A minibinder against bacterial pentose-5-phosphate-3-epimerase

The surface covered by this 83-residue minibinder lay near the amino terminus of a bacterial pentose-5-phosphate-3-epimerase. It comprised a strand, the loop following it and an acidic stretch in and around a nearby helix.

Target sequence: MKIAPSILSADFANLLQDVKEIEEDADLLHIDVMDGHFVPNITIGPVVVKALRQYTSLPFDVHLMIENPDLYIEDFVKAGADIITVHQEACVHLHRTIQRIKGHEVHIRCCTESCHTS

Starting binder: LLKFLLKLKIEDDDYDDDDDDEDVFYFYFEFVDGTISLSFESYSGGGGSASATFTLTPSDKSKRDIFREVVRKAKEIVREYLQ

Backbone model:
């Protein structure tokens, strides 16, 4: 059983301290990215992921709840994401974007029932 | 109120490939008046929910100790659900 606590409600003024409190008892760090369009809330972007990357060895499980996530996947990979989850119904060119990120582990989740042939 | 963790993802890793999202559980918790309320959703498409409450005395507990107790209880709930 793998444990991935979310930083969604962490104290962002002291984020590393919160991560260090849970680091030894977690298997991954779950990072919820929201843009206010795909979902009615705004959270964080690659700048926060990059700032945190060098201070923990936990794998980063990044969940992109954003419109057009294929425009930003490479930014999150460069910031230090180890797993990236997207909602396929929000993607225009997902296959092309995945091919551009060769050599990185990317896990894609489809959340639409309307996607008949995918 | 203690707000450092409202969401916990739990994955069952009994599956031997990198596609283990069938047994993904999202826990949400709220801490009010010494009580932690947990609820979860199964993400694997089977659909399911459960809730549990337990009492935590926070006056002498660190964030780390609180997290450990939340994780322990959440794992217990998942094990009961999977029976």
């Amino acid at each position: 059983m793998k444990i991935a606590p979310s930083i969604l409600s962490a104290d962002f003024a002291n984020l590393l301290q919160d991560v260090k409190e849970i680091e030894e008892d977690a298997d991954l760090l779950h990072i919820d990215v929201m843009d206010g369009h795909f979902v009615p809330n705004i959270t964080i972007g690659p700048v926060v992921v990059k700032a945190l990357r060098q201070y923990t060895s936990l794998p980063f499980d990044v969940h992109l709840m954003i419109e057009n996530p294929d425009l930003y996947i490479e930014d999150f990979v460069k910031a230090g994401a180890d797993i990236i989850t997207v909602h396929q119904e929000a993607c225009v060119h997902l296959h092309r974007t995945i091919q551009r990120i060769k050599g990185h582990e990317v896990h894609i989740r489809c959340c639409t029932e309307s996607c008949h042939t995918s | 109120l203690l707000k450092f963790l409202l969401k916990l993802k739990i994955e069952d890793d009994d599956y031997d490939d990198d596609d283990d999202d069938e047994d993904v559980f999202y826990f949400y918790f709220e801490f009010v008046d010494g009580t932690i309320s947990l609820s979860f959703e199964s993400y694997s498409g089977g659909g399911g929910s459960a809730s549990a409450t337990f009492t935590l005395t926070p006056s002498d507990k660190s964030k780390r100790d609180i997290f450990r107790e939340v994780v322990r209880k959440a794992k217990e709930i998942v094990r009961e659900y999977l029976q």

The binder's first strand initially paired with the target backbone, while its helix laid F67 against target P5, I22 and D25 and formed salt bridges with the acidic stretch. All structures, and all verdicts on whether binding rose, fell or held, were computed rather than measured. Each mutant was made from the parent, the best design so far, and its edits were kept only if it improved on that parent.

The R64Q, R68L mutant was predicted to weaken binding. Both helix arginines had formed salt bridges, R64 with target E24 and R68 with target D25. Leucine still rested against D25, but glutamine only grazed target E21, and the pose shifted. Removing positive charge opposite an acidic surface was the likely cost.

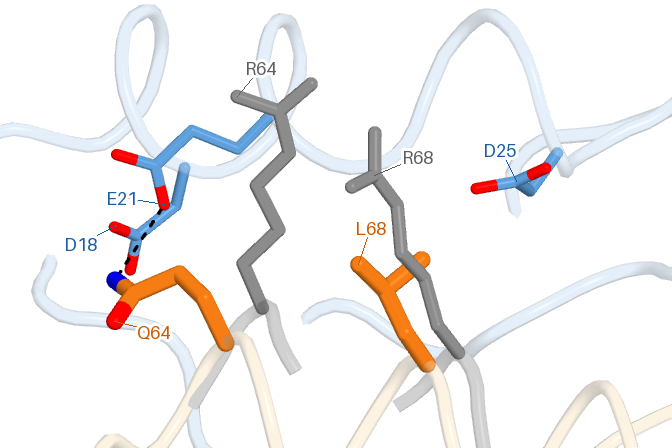
R64Q and R68L near target D18, E21 and D25, with the parent overlaid on the new pose, old side chains gray, new ones orange and target residues blue. In every panel, a dashed line is a polar contact in that particular model; the text follows the consensus of the predictions, so the two can differ.

With K3I and L6I, predicted binding was essentially unchanged. On the binder's first strand, position 3 gained packing against target S9 while position 6 lost it, so the effects may have cancelled.

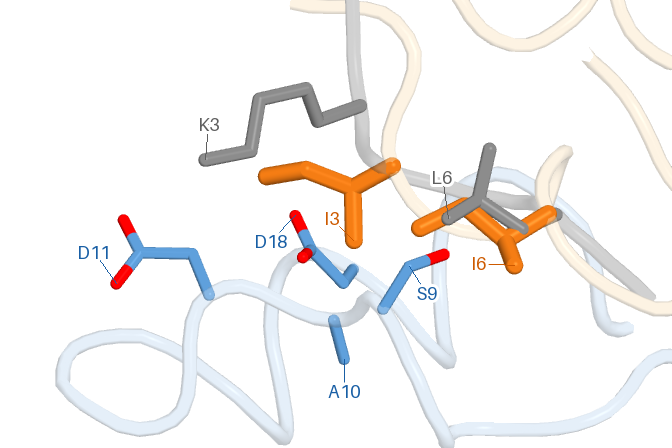
K3I and L6I beside target S9, A10, D11 and D18.

The combination of D16Y, E22Q and I66A was favored by the calculation and became the parent. None of these positions, two in a loop and one in the helix, held a steady target contact before or after, although binder Q22 brushed target R109. Their own contacts therefore did not explain the gain. The pose moved, however: binder L2 settled against target D18 and E21, and binder F4 reached target P5, while binder K7 left target S6.

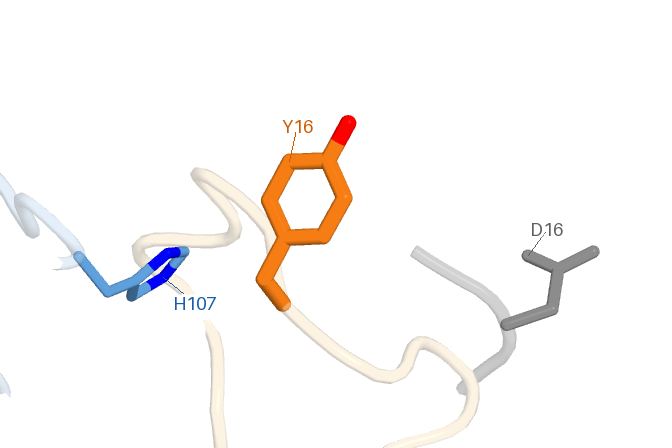
D16Y and target H107, with the previous binder overlaid on the new pose.

Predicted binding was weaker with L6F, E11Q and K63F. Binder position 6 moved from target P5 to S9, loop residue Q11 gained a backbone hydrogen bond to target K2, and helix residue F63 touched target I22 as well as E21. The shifted pose also undid the recently acquired packing of binder L2 and F4, which may have outweighed these additions.

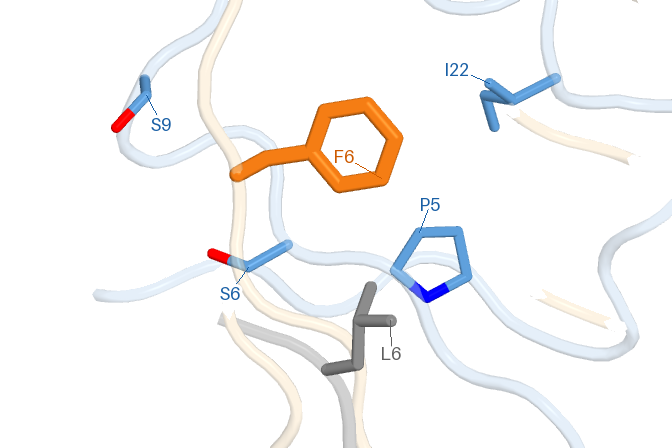
L6F among target P5, S6, S9 and I22, with the parent overlaid on the new pose.

The calculation disfavored R64K with V78I. Both helix positions kept their partners, target E21 and M1 respectively. The losses lay elsewhere, in the salt bridge from binder D12 to target K2 and the packing of binder R79 against target M1. Even conservative edits could apparently disturb other contacts.

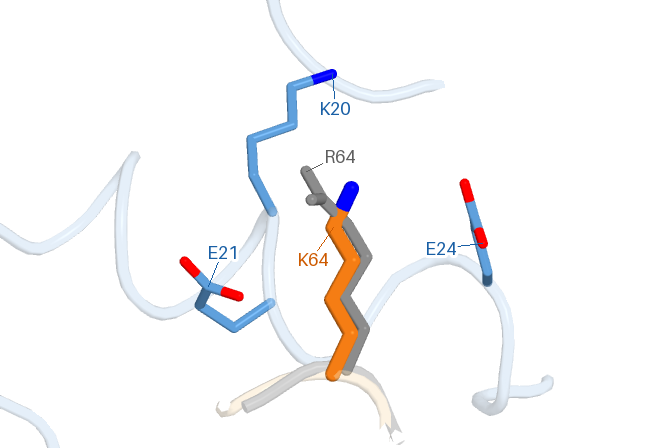
R64K beside target K20, E21 and E24.

F4V together with D17Q was predicted to weaken binding. The binder's phenylalanine had spanned target P5, S6, A10, D18 and I22, whereas the smaller valine reached only P5. In the loop, neutral glutamine gave up a salt bridge to target R109. Either loss could have mattered, and binder L2 also left the target helix.

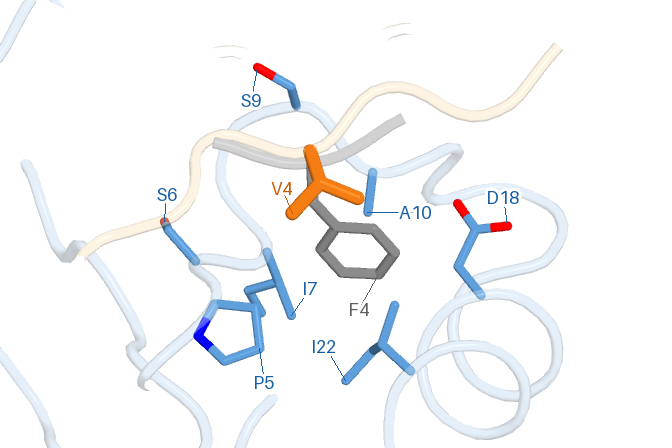
F4V among target P5, S6, I7, S9, A10, D18 and I22.

The L6I, K9I mutant was predicted to strengthen binding and replaced the parent. Binder I9 kept the backbone hydrogen bond to target K2 but lost lysine's salt bridge to target D61. Position 6, previously packed against target P5, now only skimmed the target strand. The contacts offered no clear explanation, though isoleucine's preference for extended backbones may have steadied the binder strand.

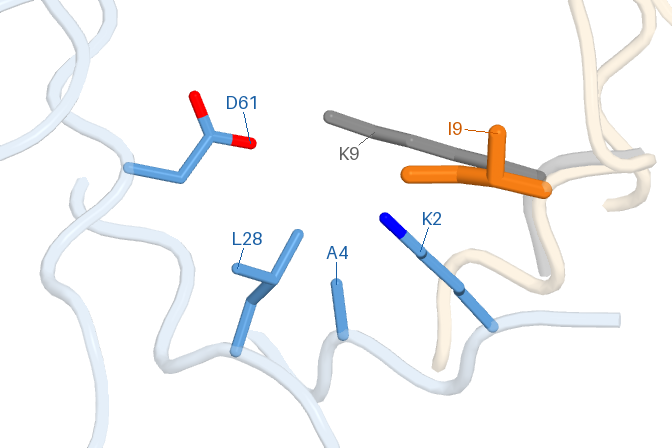
K9I near target K2, A4, L28 and D61.

For L5H with V78A, predicted binding was stronger, and both edits were carried forward. Histidine preserved the strand's backbone hydrogen bond to target S6, adding packing against target L8 and a hydrogen bond to target S9. A ring with polar nitrogens plausibly suited this mixed loop better than leucine. In the helix, alanine still touched target M1, and its share of the gain was not isolated.

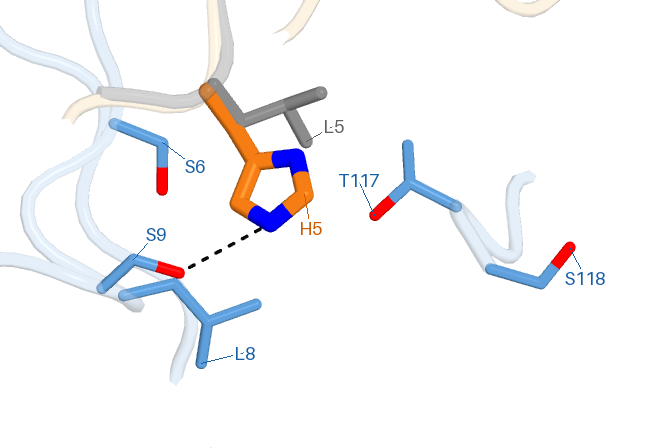
L5H with target S6, L8, S9, T117 and S118.

E41H and K63I together were strongly disfavored by the calculation. Little changed locally: position 41, on the binder's third strand, traded a glancing contact with target S118 for one with S114, and helix position 63 stayed against target E21. The damage may have been indirect, since binder L2 lost target D18 and E21, and binder F4 lost target P5.

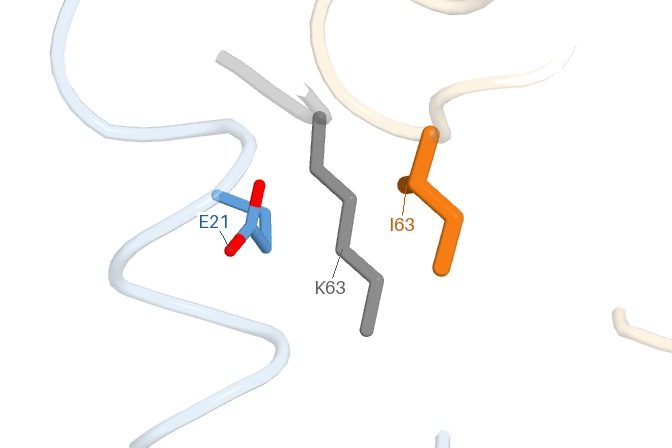
K63I beside target E21.

With H5S and R64V, predicted binding was much weaker. Serine retained the backbone bond but neither of histidine's contacts with target L8 and S9. Binder R64 had hydrogen-bonded to the backbone of target K20 and formed salt bridges with E21 and E24, whereas the short, uncharged valine merely leaned on E21. Binder L2 and F4 lost packing too.

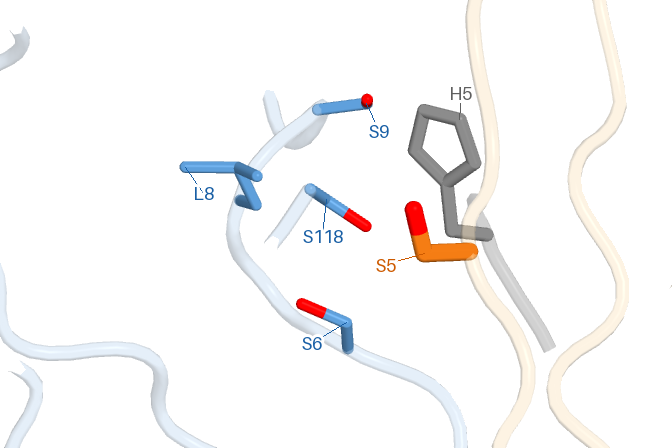
H5S near target S6, L8, S9 and S118.

The E11Q, R79E mutant was disfavored by the calculation. Glutamine in the binder loop stayed against target K2 but could not form the salt bridge, while helix position 79 still touched target M1. The lost ion pair was a plausible cause, although the charge reversal may have contributed.

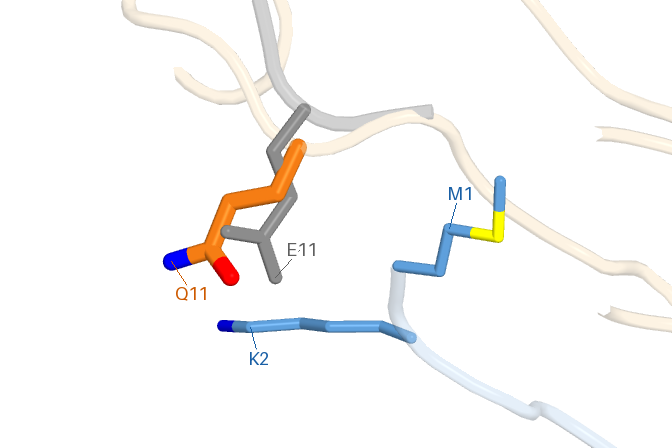
E11Q beside target M1 and K2.

Pairing F4I with H5W was predicted to weaken binding greatly. Isoleucine kept only target P5 from the broad patch that phenylalanine had covered. Tryptophan maintained the backbone bond to target S6 without engaging L8 or S9, suggesting that an aromatic ring alone could not replace histidine. Binder L2 again came off the target helix.

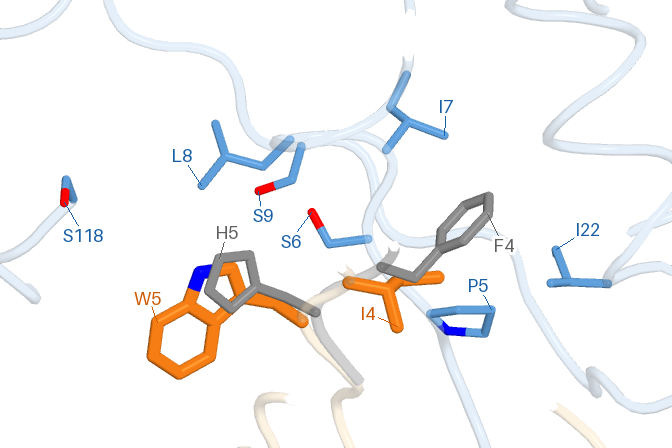
F4I and H5W among target P5, S6, I7, L8, S9 and I22.

L8M and K75D gave weaker predicted binding. Methionine on the binder strand preserved leucine's contacts with target M1 and I3. Lysine on the helix had lain against the same pair, but aspartate scarcely reached M1, probably because it lacked lysine's long aliphatic stem.

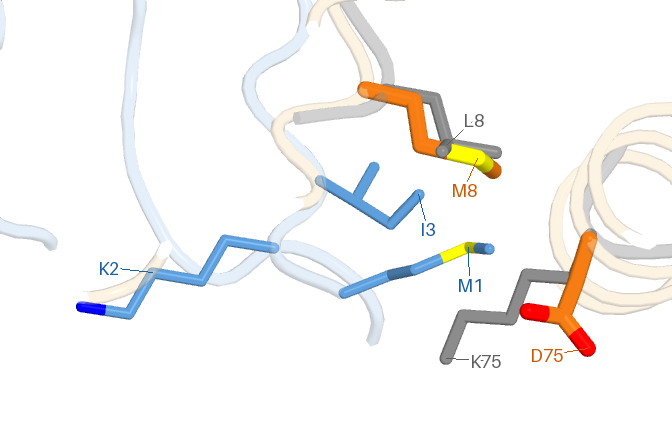
L8M and K75D near target M1, K2 and I3.

The calculation strongly disfavored the L2I, E11L, R64K mutant. Binder position 2 lost its hold on target D18 and E21, and position 11 exchanged its packing and salt bridge with target K2 for a backbone hydrogen bond. Of arginine's contacts, lysine kept only the salt bridge to target E24. The pose shifted and binder F4 lost packing, so no single edit could be blamed.

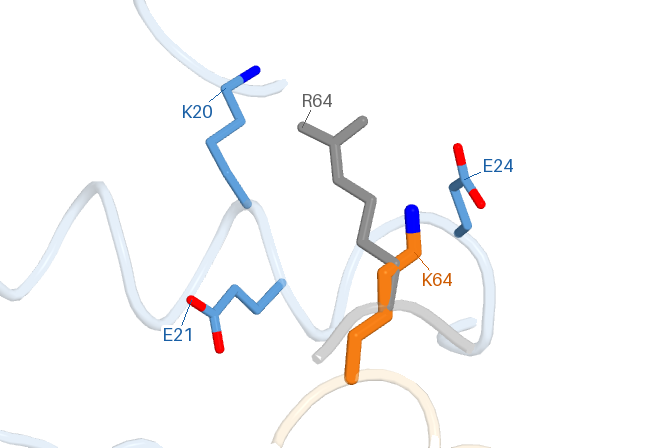
R64K with target K20, E21 and E24.

F4W combined with E11G was predicted to weaken binding. Tryptophan retained all of phenylalanine's partners and added target V19 and L29. Glycine, however, lost contact with target K2, and binder H5 slipped off target L8. The wider coverage either failed to compensate or was itself unhelpful.

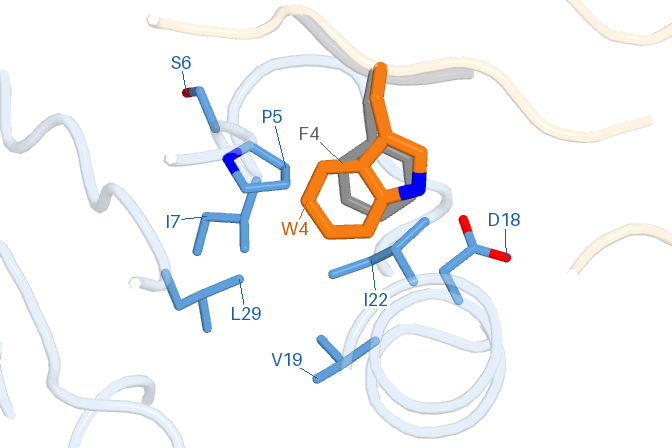
F4W among target P5, S6, I7, D18, V19, I22 and L29.

For K3I, H5N and Y43V, predicted binding was far weaker. Asparagine kept the hydrogen bonds to target S6 and S9 but not the packing against target L8. The new isoleucine touched target S9, and the valine on the third strand reached target C115. These gains apparently counted for less than the losses, which included packing by binder L2 and F4.

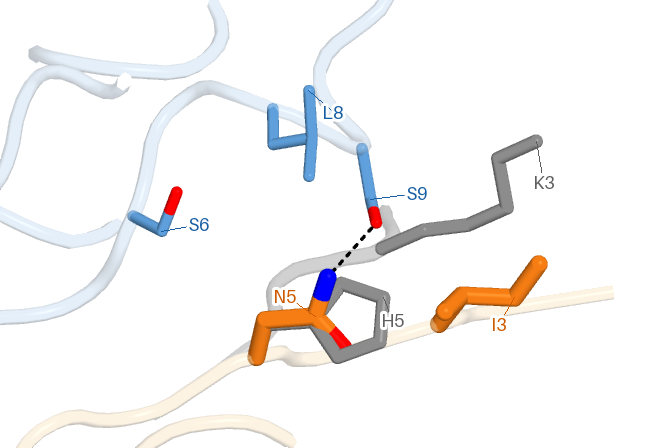
H5N and K3I beside target S6, L8 and S9.

The best design overall carried L5H, L6I, K9I, D16Y, E22Q, I66A and V78A. Its predicted binding was far stronger than that of the starting binder, and its interface was modelled with confidence.

Final binder: LLKFHIKLIIEDDDYYDDDDDQDVFYFYFEFVDGTISLSFESYSGGGGSASATFTLTPSDKSKRDAFREVVRKAKEIAREYLQ

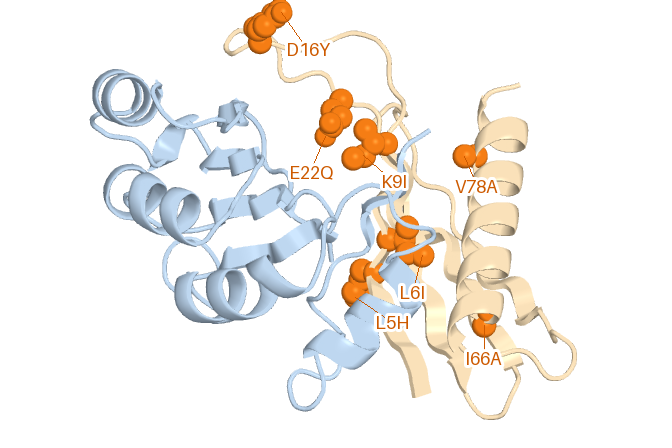
The final complex, with the target pale blue, the binder pale orange and side chains that differ from the start as orange spheres.

Against this target, the predictions favored a binder strand whose positions 5, 7 and 9 paired with the backbone of target S6, A4 and K2. The preferred strand placed leucine at position 2 against the target helix, phenylalanine at 4 across the patch around target P5 and I22, and histidine at 5 for both packing and hydrogen bonding, with isoleucines at 6 and 9. Around it, the calculation favored binder E11 opposite target K2, binder R64 and R68 facing the acidic stretch, and binder K75 lying along target M1 and I3. Binder F67 and V71 supplied hydrophobic packing but were never varied. Because edits came in groups, these preferences remained inferences. The changes to avoid appeared to be shrinking binder F4, replacing H5, removing the charges at 11, 64 and 68, and above all dislodging L2 and F4, which lost contacts in every strongly disfavored mutant.